Side-chain swaps in a nanobody designed against a MarR-type protein

The target is an HTH marR-type domain-containing protein from Lactobacillales.

Target sequence: MIMTNLQQNQEQIMTSLTDLFNKIDAYYKPQMEAEFSNISLSEIETIEFIAKTPYPNVTKLAHHLYMTRGAASKIAKKLLKKNLVESYQIPQNKKEIYFRLTKEGQEINDRHESLHQKFSEKDQVIFDELTDESVSNILKFLNKYNNHLDSAIRNNIEK

Starting nanobody, numbered sequentially rather than by an antibody scheme: EVQLVESGGGLVQTGGSLRLSCTASGSDIKYADMGWYRQVPGTQYELVAGILSSGITYYEDSVKGRFTISRDNAKNTLYLQMNSLKPEDTGMYYCAGVFEGESIMSWGQGTQVTVSS

Predicted starting complex, target first:
């Protein structure tokens, strides 16, 4: 049976995305691990999330990482033990625990951002040739696909 | 012991501007997550604007584009520039922050902002 043009386009796009993400992991993951000994990638992602998020708690972290509250809590506890993160409460809401970076945690985040900047500079040549129209079309596709998956992912986490 | 002292409140007409200041002592605001809260008596505190130790700022939707939070680390002072003020901005404004090593947010005594119609 001959595939339609739309089916061929879908297969080509998804195969290319999979290959791209595999190559990104193969190139960048070893460099991240070499830079950050004794800190997992999920812990670095959590540090970044805390640095960027007002009043970050376990629920927001779990949503961001696409994992259960229990799994997210375990990551936060590891960071607390490493003194990369500390917790606090607001006097008006003692039921919630919020996180912030320690000075050491902020230093890790700064190094992480610096490394990402170096990666971005190396990749800039790939983006320099894009037109505004090409960028808009790429973003529209990515946003649609992300939105399509959002309800399915949300249902799995809640269960 | 961290102490936060606010100033710059007052009475202003609709459309006017005020600049709130909050000077910290006992710890560095550079390593703190700082913010401004407001309260109309008998209601819960409302976060108005915040600035994380990383420098990232965030704002309540009703003040975006009108209010600007900033800090001067050398003076250990947090600011809130309030422009295009509306009567609904009236309230007691509190400086608050979570400083390095603290498990409870520190609060100032507040400064009154009153916007007349």
């Amino acid at each position: 049976m001959i595939m339609t043009n739309l089916q061929q386009n879908q297969e080509q796009i998804m195969t290319s995305l999979t290959d791209l993400f595999n190559k990104i992991d193969a190139y960048y993951k070893p460099q991240m691990e070499a830079e950050f000994s004794n800190i997992s990638l999920s812990e670095i992602e959590t540090i970044e999330f805390i640095a960027k998020t007002p009043y970050p708690n376990v629920t927001k972290l779990a949503h961001h990482l696409y994992m259960t509250r229990g799994a997210a809590s375990k990551i936060a506890k590891k960071l607390l033990k490493k003194n990369l993160v500390e917790s606090y409460q607001i006097p008006q809401n003692k039921k919630e625990i919020y996180f912030r970076l320690t000075k050491e945690g902020q230093e890790i985040n700064d190094r992480h951002e610096s490394l990402h900047q170096k990666f971005s500079e190396k990749d800039q040549v790939i983006f320099d040739e894009l037109t505004d129209e090409s960028v808009s079309n790429i973003l529209k596709f990515l946003n649609k696909y992300n939105n399509h998956l959002d309800s399915a992912i949300r249902n799995n986490i809640e269960k | 012991e961290v102490q936060l002292v606010e100033s710059g409140g007052g009475l202003v007409q609709t459309g006017g501007s005020l600049r709130l200041s909050c000077t910290a002592s006992g710890s560095d605001i550079k390593y703190a997550d700082m913010g401004w809260y407001r309260q109309v008596p008998g209601t819960q505190y409302e976060l108005v604007a915040g600035i994380l130790s990383s420098g990232i700022t965030y704002y309540e939707d009703s003040v975006k584009g009108r209010f600007t939070i900033s800090r001067d680390n050398a003076k250990n002072t947090l600011y809130l520039q309030m422009n295009s003020l509306k009567p609904e901005d009236t309230g007691m404004y509190y400086c608050a922050g979570v400083f390095e090593g603290e498990s409870i947010m520190s609060w100032g005594q507040g400064t009154q902002v009153t916007v007349s119609s």

All structures and binding outcomes here are computed predictions, and none has been checked by experiment.

Trial 1 makes the swaps L52H and I56V in the binder's CDR2, which together are predicted to impair binding severely. In the starting design, binder Leu52 rests against target Lys52 and Thr53, and binder Ile56 also meets that lysine. The variant cannot be placed reliably on the target. A polar ring and a shorter side chain may weaken this nonpolar packing, but their effects cannot be separated. The starting design remains the parent, the best design so far.

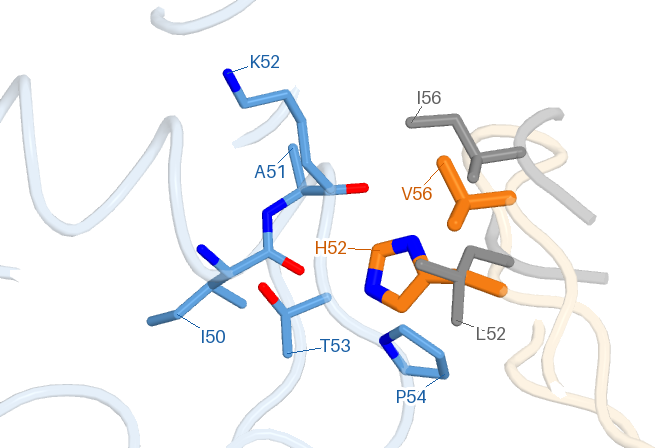
L52H and I56V near target Lys52 and Thr53, with old side chains in gray, new ones in orange and target residues in blue. In every panel, a dashed line is a polar contact in that particular model; the text follows the consensus of the predictions, so the two can differ.

Trial 2 pairs Y31F in CDR1 with I56Y in CDR2 and is predicted to improve binding. Binder Phe31 keeps the backbone hydrogen bond to target Arg100 and the packing against target Lys103, neither of which needs the hydroxyl. Binder Tyr56 takes over the contact with target Lys52, and binder Ser54 gains packing against target Ala51. An aromatic ring may cover the lysine's hydrocarbon stem better than isoleucine, although neither swap is tested alone. Both are carried forward.

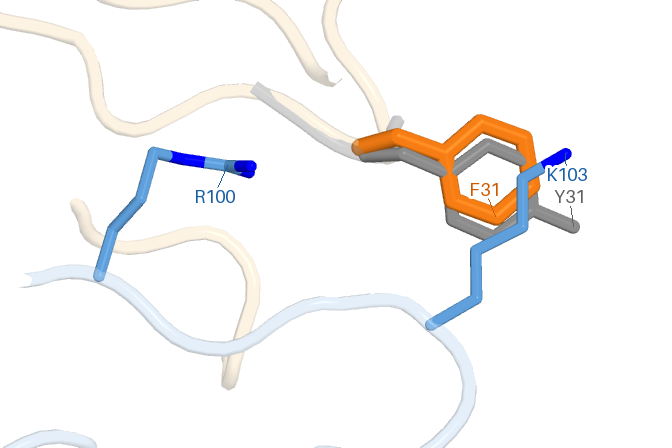
Y31F beside target Arg100 and Lys103.

In trial 3, the CDR1 swap D33Q is predicted to impair binding greatly. Binder Asp33 only grazes target Arg100, whereas the longer glutamine forms a hydrogen bond to target Tyr88. Elsewhere, binder Tyr45, Leu47 and Glu100 lose their packing against target Gln92, Tyr55 and Lys103, respectively. The new bond appears to come at the expense of the wider fit, and removing a negative charge near the arginine may also matter.

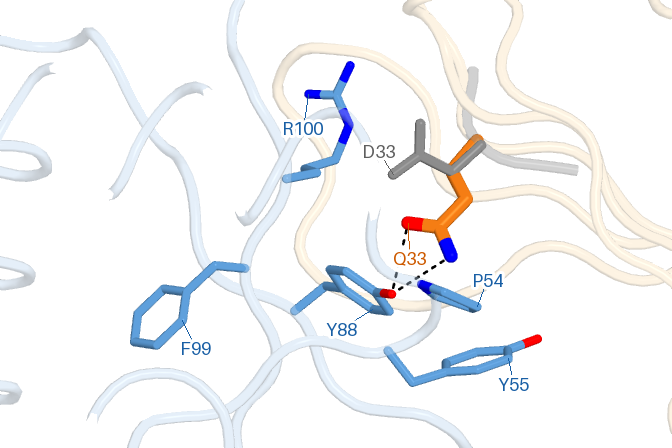
D33Q among target Tyr55, Tyr88 and Arg100.

Trial 4 introduces S54Y in CDR2, and the prediction is impaired binding. Binder Ser54 sits against target Ala51 and hydrogen-bonds to its backbone. Tyrosine gives up both interactions and lies against target Gln106 instead, which suggests that the ring is too large for the serine's place beside the helix.

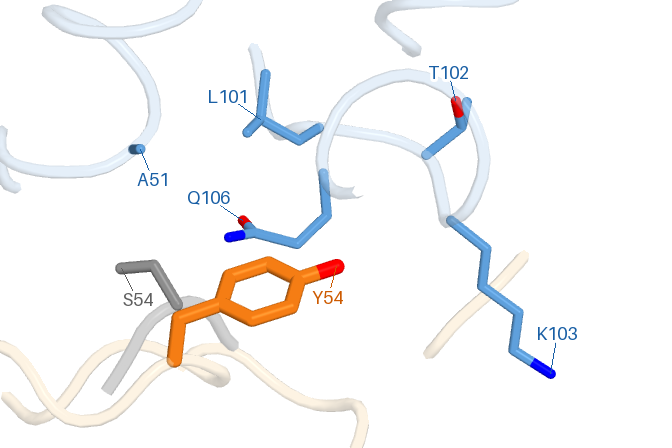
S54Y with target Ala51 and Gln106.

Trial 5 combines L52F in CDR2 with G101R in CDR3, a pair predicted to impair binding strongly. Binder Phe52 still meets target Lys52 and Thr53 and also reaches Pro54, while binder Arg101 keeps the backbone hydrogen bond to target Glu86 without adding a salt bridge. Binder Ser54, however, loses its packing against target Ala51. The larger ring may displace CDR2, but either swap could be responsible.

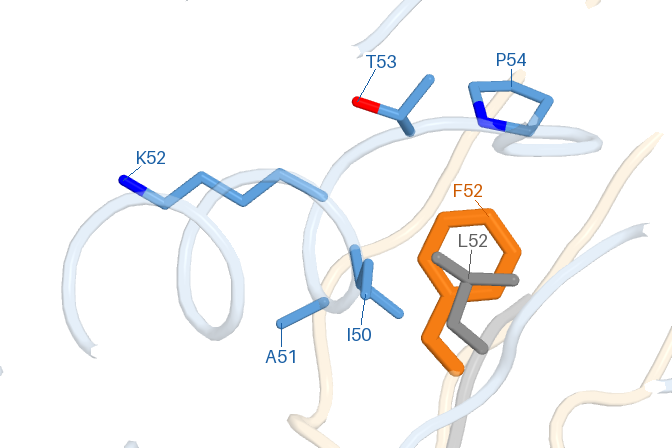
L52F next to target Lys52, Thr53 and Pro54.

The CDR3 swap of trial 6, E100W, is predicted to impair binding. In the parent, Glu100 lies against target Lys103 and hydrogen-bonds to its backbone. Tryptophan preserves only the packing, so its extra surface apparently does not repay the lost polar interaction.

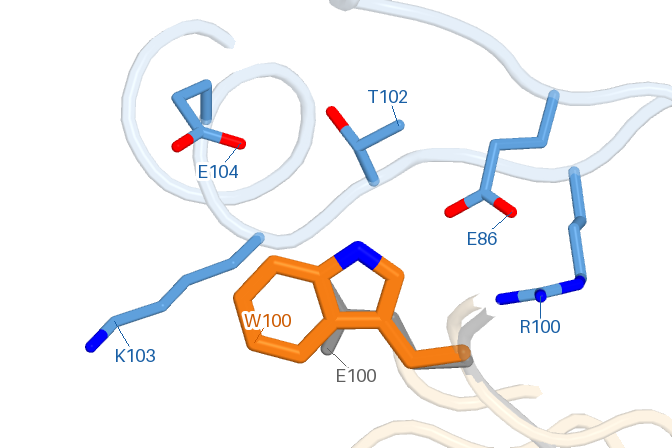
E100W near target Glu86, Lys103 and Glu104.

Trial 7 applies F31Y and Y56N, which are predicted to impair binding. The restored binder Tyr31 makes the same contacts as phenylalanine. Binder Asn56 stays against target Lys52 and adds a hydrogen bond to the backbone of target Ala51, so the contacts alone do not explain the decline. A broad ring over the lysine may be worth more than an extra bond from a small amide. The trial 2 design stays as the parent.

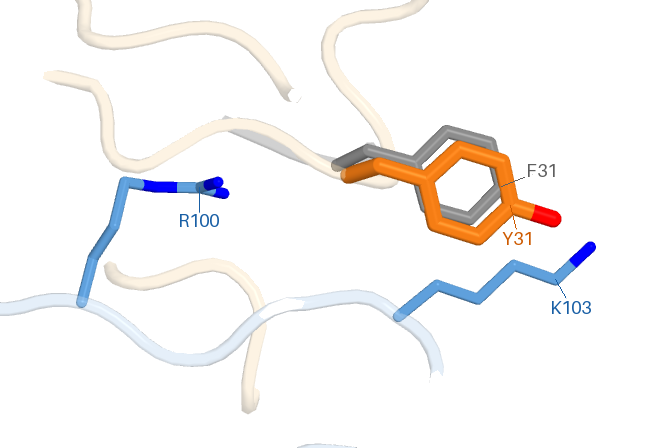
F31Y with target Arg100 and Lys103.

Trial 8 applies F31Y with the CDR2 swap Y58H, and this pair is predicted to improve binding. Binder Tyr31 again engages target Arg100 and Lys103, and binder His58 leans on target Pro54 as the tyrosine did. Binder Glu100 loses its packing against target Lys103, and no new contact accounts for the gain. Since F31Y appears in both this trial and the previous one, their different outcomes trace to positions 56 and 58. The new parent carries Tyr31, Tyr56 and His58.

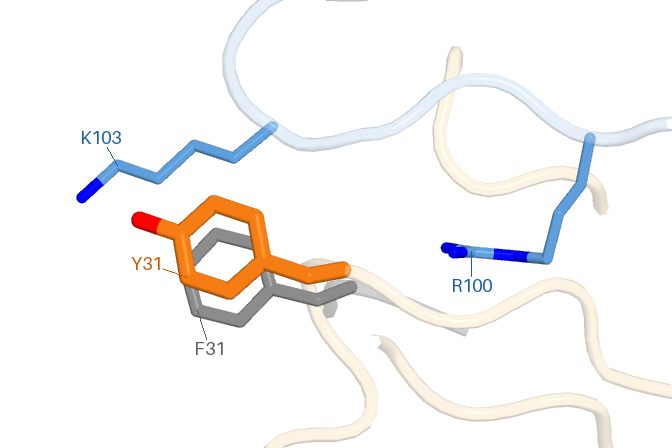
The F31Y swap alongside target Arg100 and Lys103.

In trial 9, the adjacent CDR3 swaps S103P, I104V and M105E are predicted to improve binding. Binder positions 103 and 105 keep their main-chain hydrogen bonds to the backbone of target Gln89, a strand residue, and binder Val104 replaces isoleucine against target Pro91. Binder Glu105 retains methionine's contact with target Ile90 and adds packing and a hydrogen bond with target Tyr55, although binder Val98 loses a backbone hydrogen bond to target Arg100. A carboxylate is a good partner for a tyrosine hydroxyl, and proline may stiffen the loop, but the credit belongs to the set. All three pass into the parent.

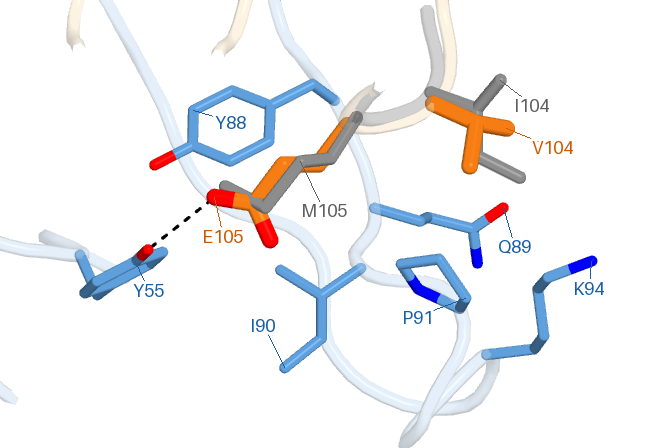
M105E and I104V against target Tyr55, Gln89, Ile90 and Pro91.

Trial 10 tests D33Y with E105F and is predicted to impair binding severely. No dependable complex emerges, so the new contacts are unknown. Phenylalanine cannot reproduce the side-chain hydrogen bond from binder Glu105 to target Tyr55. Tyrosine, like the earlier glutamine, makes binder position 33 larger and neutral near target Arg100. Either change could contribute.

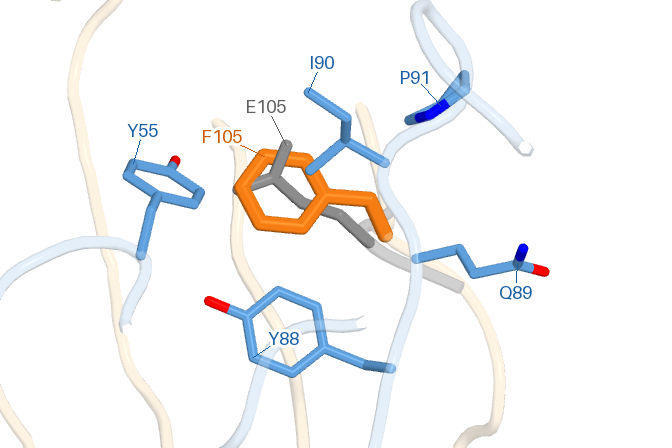
E105F, overlaid on the parent's pose, with target Tyr55, Gln89 and Ile90.

For S54F, in trial 11, a large impairment of binding is predicted. The variant's position on the target is uncertain, but phenylalanine has no polar side-chain group to replace serine's bond to the backbone of target Ala51. Together with S54Y, this suggests that binder position 54 tolerates aromatic bulk poorly.

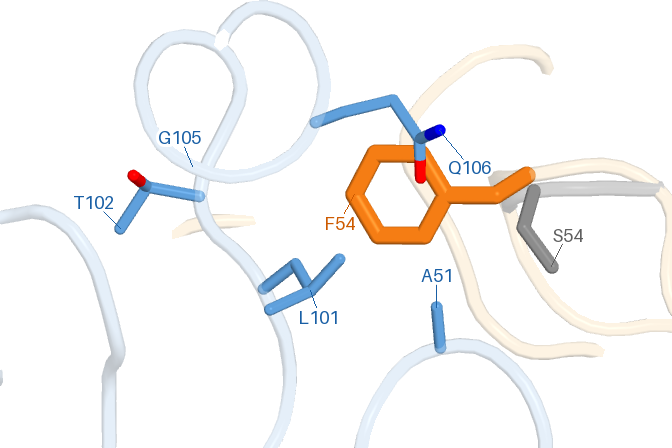
S54F, overlaid on the parent's pose, near target Ala51 and Gln106.

Trial 12 makes S53A in CDR2 and G101K in CDR3, leaving predicted binding essentially unchanged. Binder Ala53, like serine, only brushes target Gln106. Binder Lys101 keeps glycine's hydrogen bond to target Glu86, which uses the binder's backbone, and the added positive charge forms no salt bridge. Neither swap is retained.

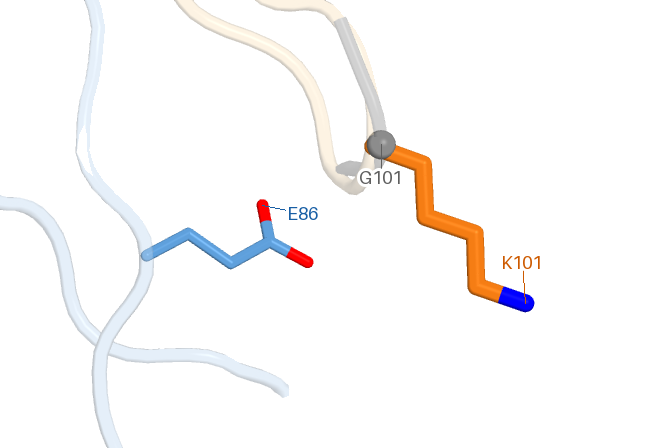
G101K beside target Glu86.

In trial 13, L52P is predicted to impair binding sharply. Proline loses the leucine's packing against target Lys52 and Thr53 and makes only a glancing contact with target Ala51. Binder Asp33 gains a salt bridge to target Arg100, binder Tyr56 gains packing with target Ala51 and a hydrogen bond to target Glu113, and binder Glu100 is no longer close to the like charge of target Glu86. These gains do not compensate, probably because the leucine's packing is important or because proline distorts CDR2.

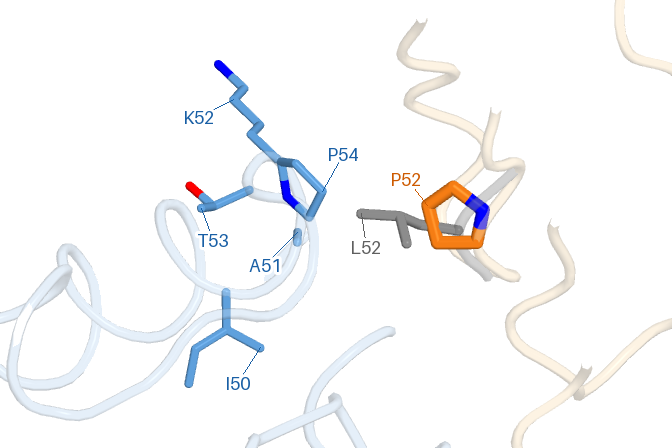
L52P with target Ala51, Lys52 and Thr53.

Trial 14 joins S54N to P103T, with impaired binding as the predicted result. Binder Asn54 keeps the bond to the backbone of target Ala51 but trades packing there for packing and a hydrogen bond with target Gln106. Binder Thr103 preserves the backbone pairing with target Gln89. Binder Asp33 and Glu100 gain salt bridges to target Arg100 and Lys103, and binder Leu47 meets target Tyr55, yet binder Leu52 comes away from target Lys52 and Thr53. As in trial 13, new polar contacts seem a poor exchange for that packing.

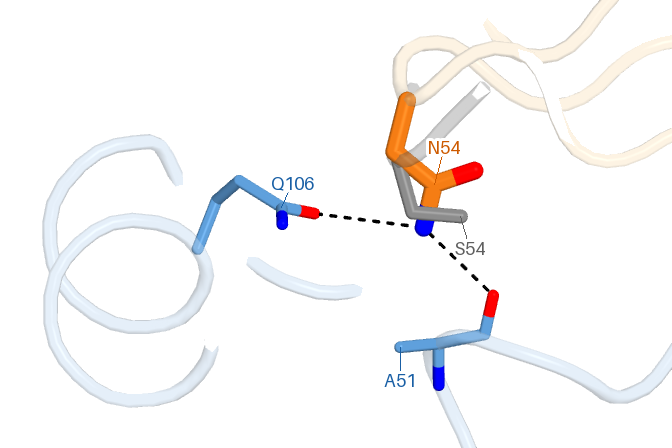
S54N with target Ala51 and Gln106.

The swaps of trial 15, Y56N, H58N and V104I, are predicted to impair binding. The new side chains meet the same target residues as before: Lys52, Pro54 and Pro91, respectively. The contacts therefore offer no clear cause, though replacing CDR2 rings with small amides plausibly covers less of the target.

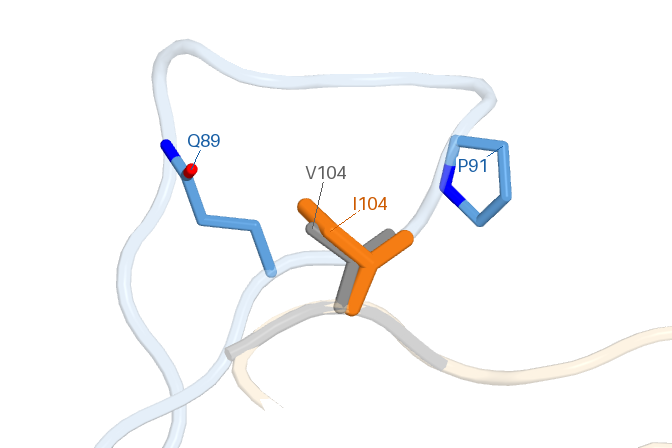
V104I near target Gln89 and Pro91.

Trial 16 places S53I in CDR2 and is predicted to improve binding. Where binder Ser53 scarcely reaches target Gln106, isoleucine packs against it. Binder Leu47 also regains contact with target Tyr55, and binder Val98 recovers its backbone hydrogen bond to target Arg100. The larger branched side chain probably fills a space that serine and alanine leave open. Ile53 joins the parent.

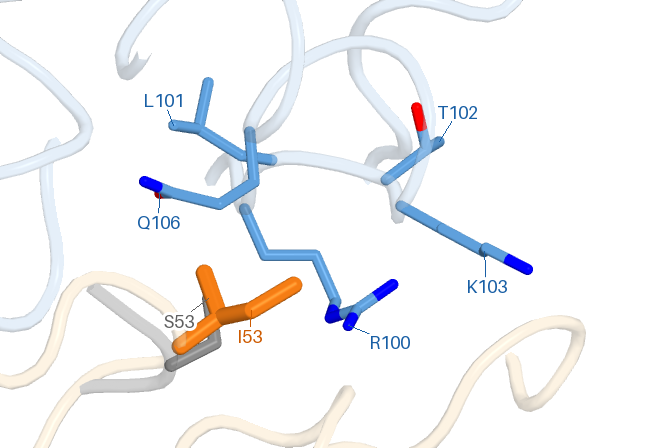
S53I among target Arg100, Lys103 and Gln106.

With Y31K in CDR1 and V98I in CDR3, trial 17 is predicted to impair binding greatly. In the parent, Tyr31 lies against target Lys103, Val98 fits against target Tyr88 and Arg100, and both bond to that arginine through their backbones. The variant has no trustworthy bound arrangement. Lysine may be repelled by this basic patch, or isoleucine may overfill the valine's space.

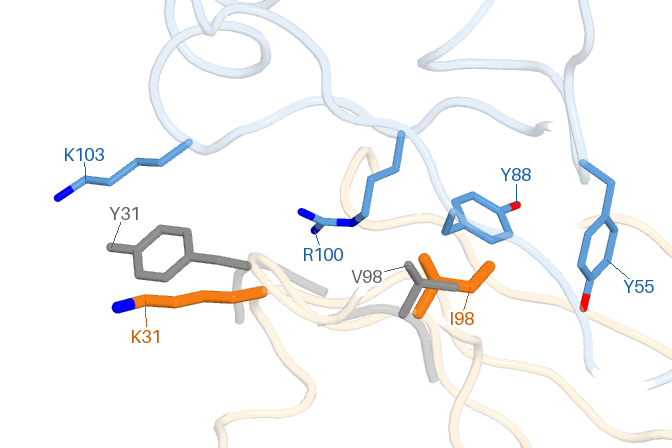
V98I and Y31K with target Tyr88, Arg100 and Lys103.

Trial 18 changes CDR2 through I53K, S54D and Y56L, a set predicted to impair binding severely. The model does not settle on a complex. The swaps put charges where the parent packs against target Gln106 and Ala51, and remove the ring beside target Lys52. Aspartate also cannot donate a hydrogen bond as the serine hydroxyl can. Any of these could matter, and the parent stands.

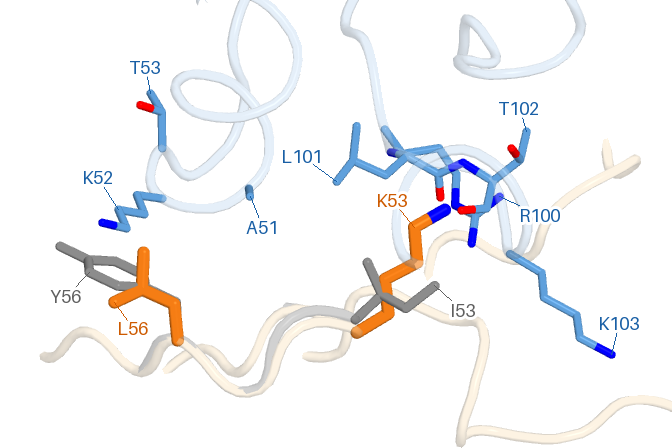
Y56L and I53K, overlaid on the parent's pose, near target Ala51, Lys52 and Lys103.

The best design overall comes from trial 16. It carries S53I, I56Y, Y58H, S103P, I104V and M105E, which together are predicted to improve binding greatly over the start, and its interface is modelled with confidence.

Final sequence: EVQLVESGGGLVQTGGSLRLSCTASGSDIKYADMGWYRQVPGTQYELVAGILISGYTHYEDSVKGRFTISRDNAKNTLYLQMNSLKPEDTGMYYCAGVFEGEPVESWGQGTQVTVSS

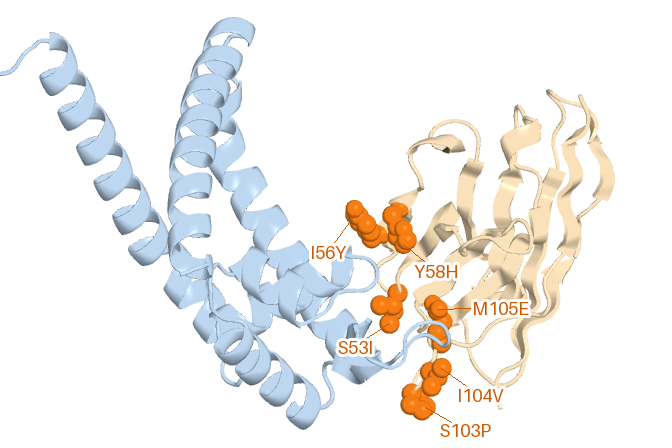
The final complex, with the target in pale blue, the binder in pale orange and side chains that differ from the start as orange spheres.

Against this target, the predictions favor a CDR2 that fits closely along target Ala51 to Pro54 and reaches Gln106. In the binder, that means leucine at 52, a branched nonpolar isoleucine at 53 and a small hydrogen-bonding serine at 54. Tyrosine at 56 and histidine at 58 are also favored, though only on the evidence of combined swaps. Around target Tyr88, Arg100 and Lys103, the better designs keep an aromatic residue at binder position 31, aspartate at 33 and valine at 98. Binder Glu100 fares better than tryptophan, although it ends up near target Glu86 and Glu104.

The favored CDR3 uses its backbone to bond with target Glu86 and Gln89, while binder Pro103, Val104 and Glu105 work as a set that packs against target Ile90 and Pro91 and offers target Tyr55 a hydrogen-bond acceptor. Binder framework residues, which are never varied, complete the interface: Tyr37 and Leu47 meet target Tyr55, and Tyr45 and Trp107 cover the target loop at Pro91 and Gln92.

The predictions argue against aromatic bulk at binder position 54, proline at 52 and larger neutral residues at 33. Less certainly, they disfavor rings at 52, asparagine at 56, lysine at 31 and charges at 53 and 54. Extra hydrogen bonds and salt bridges are not expected to help when they come at the cost of established packing.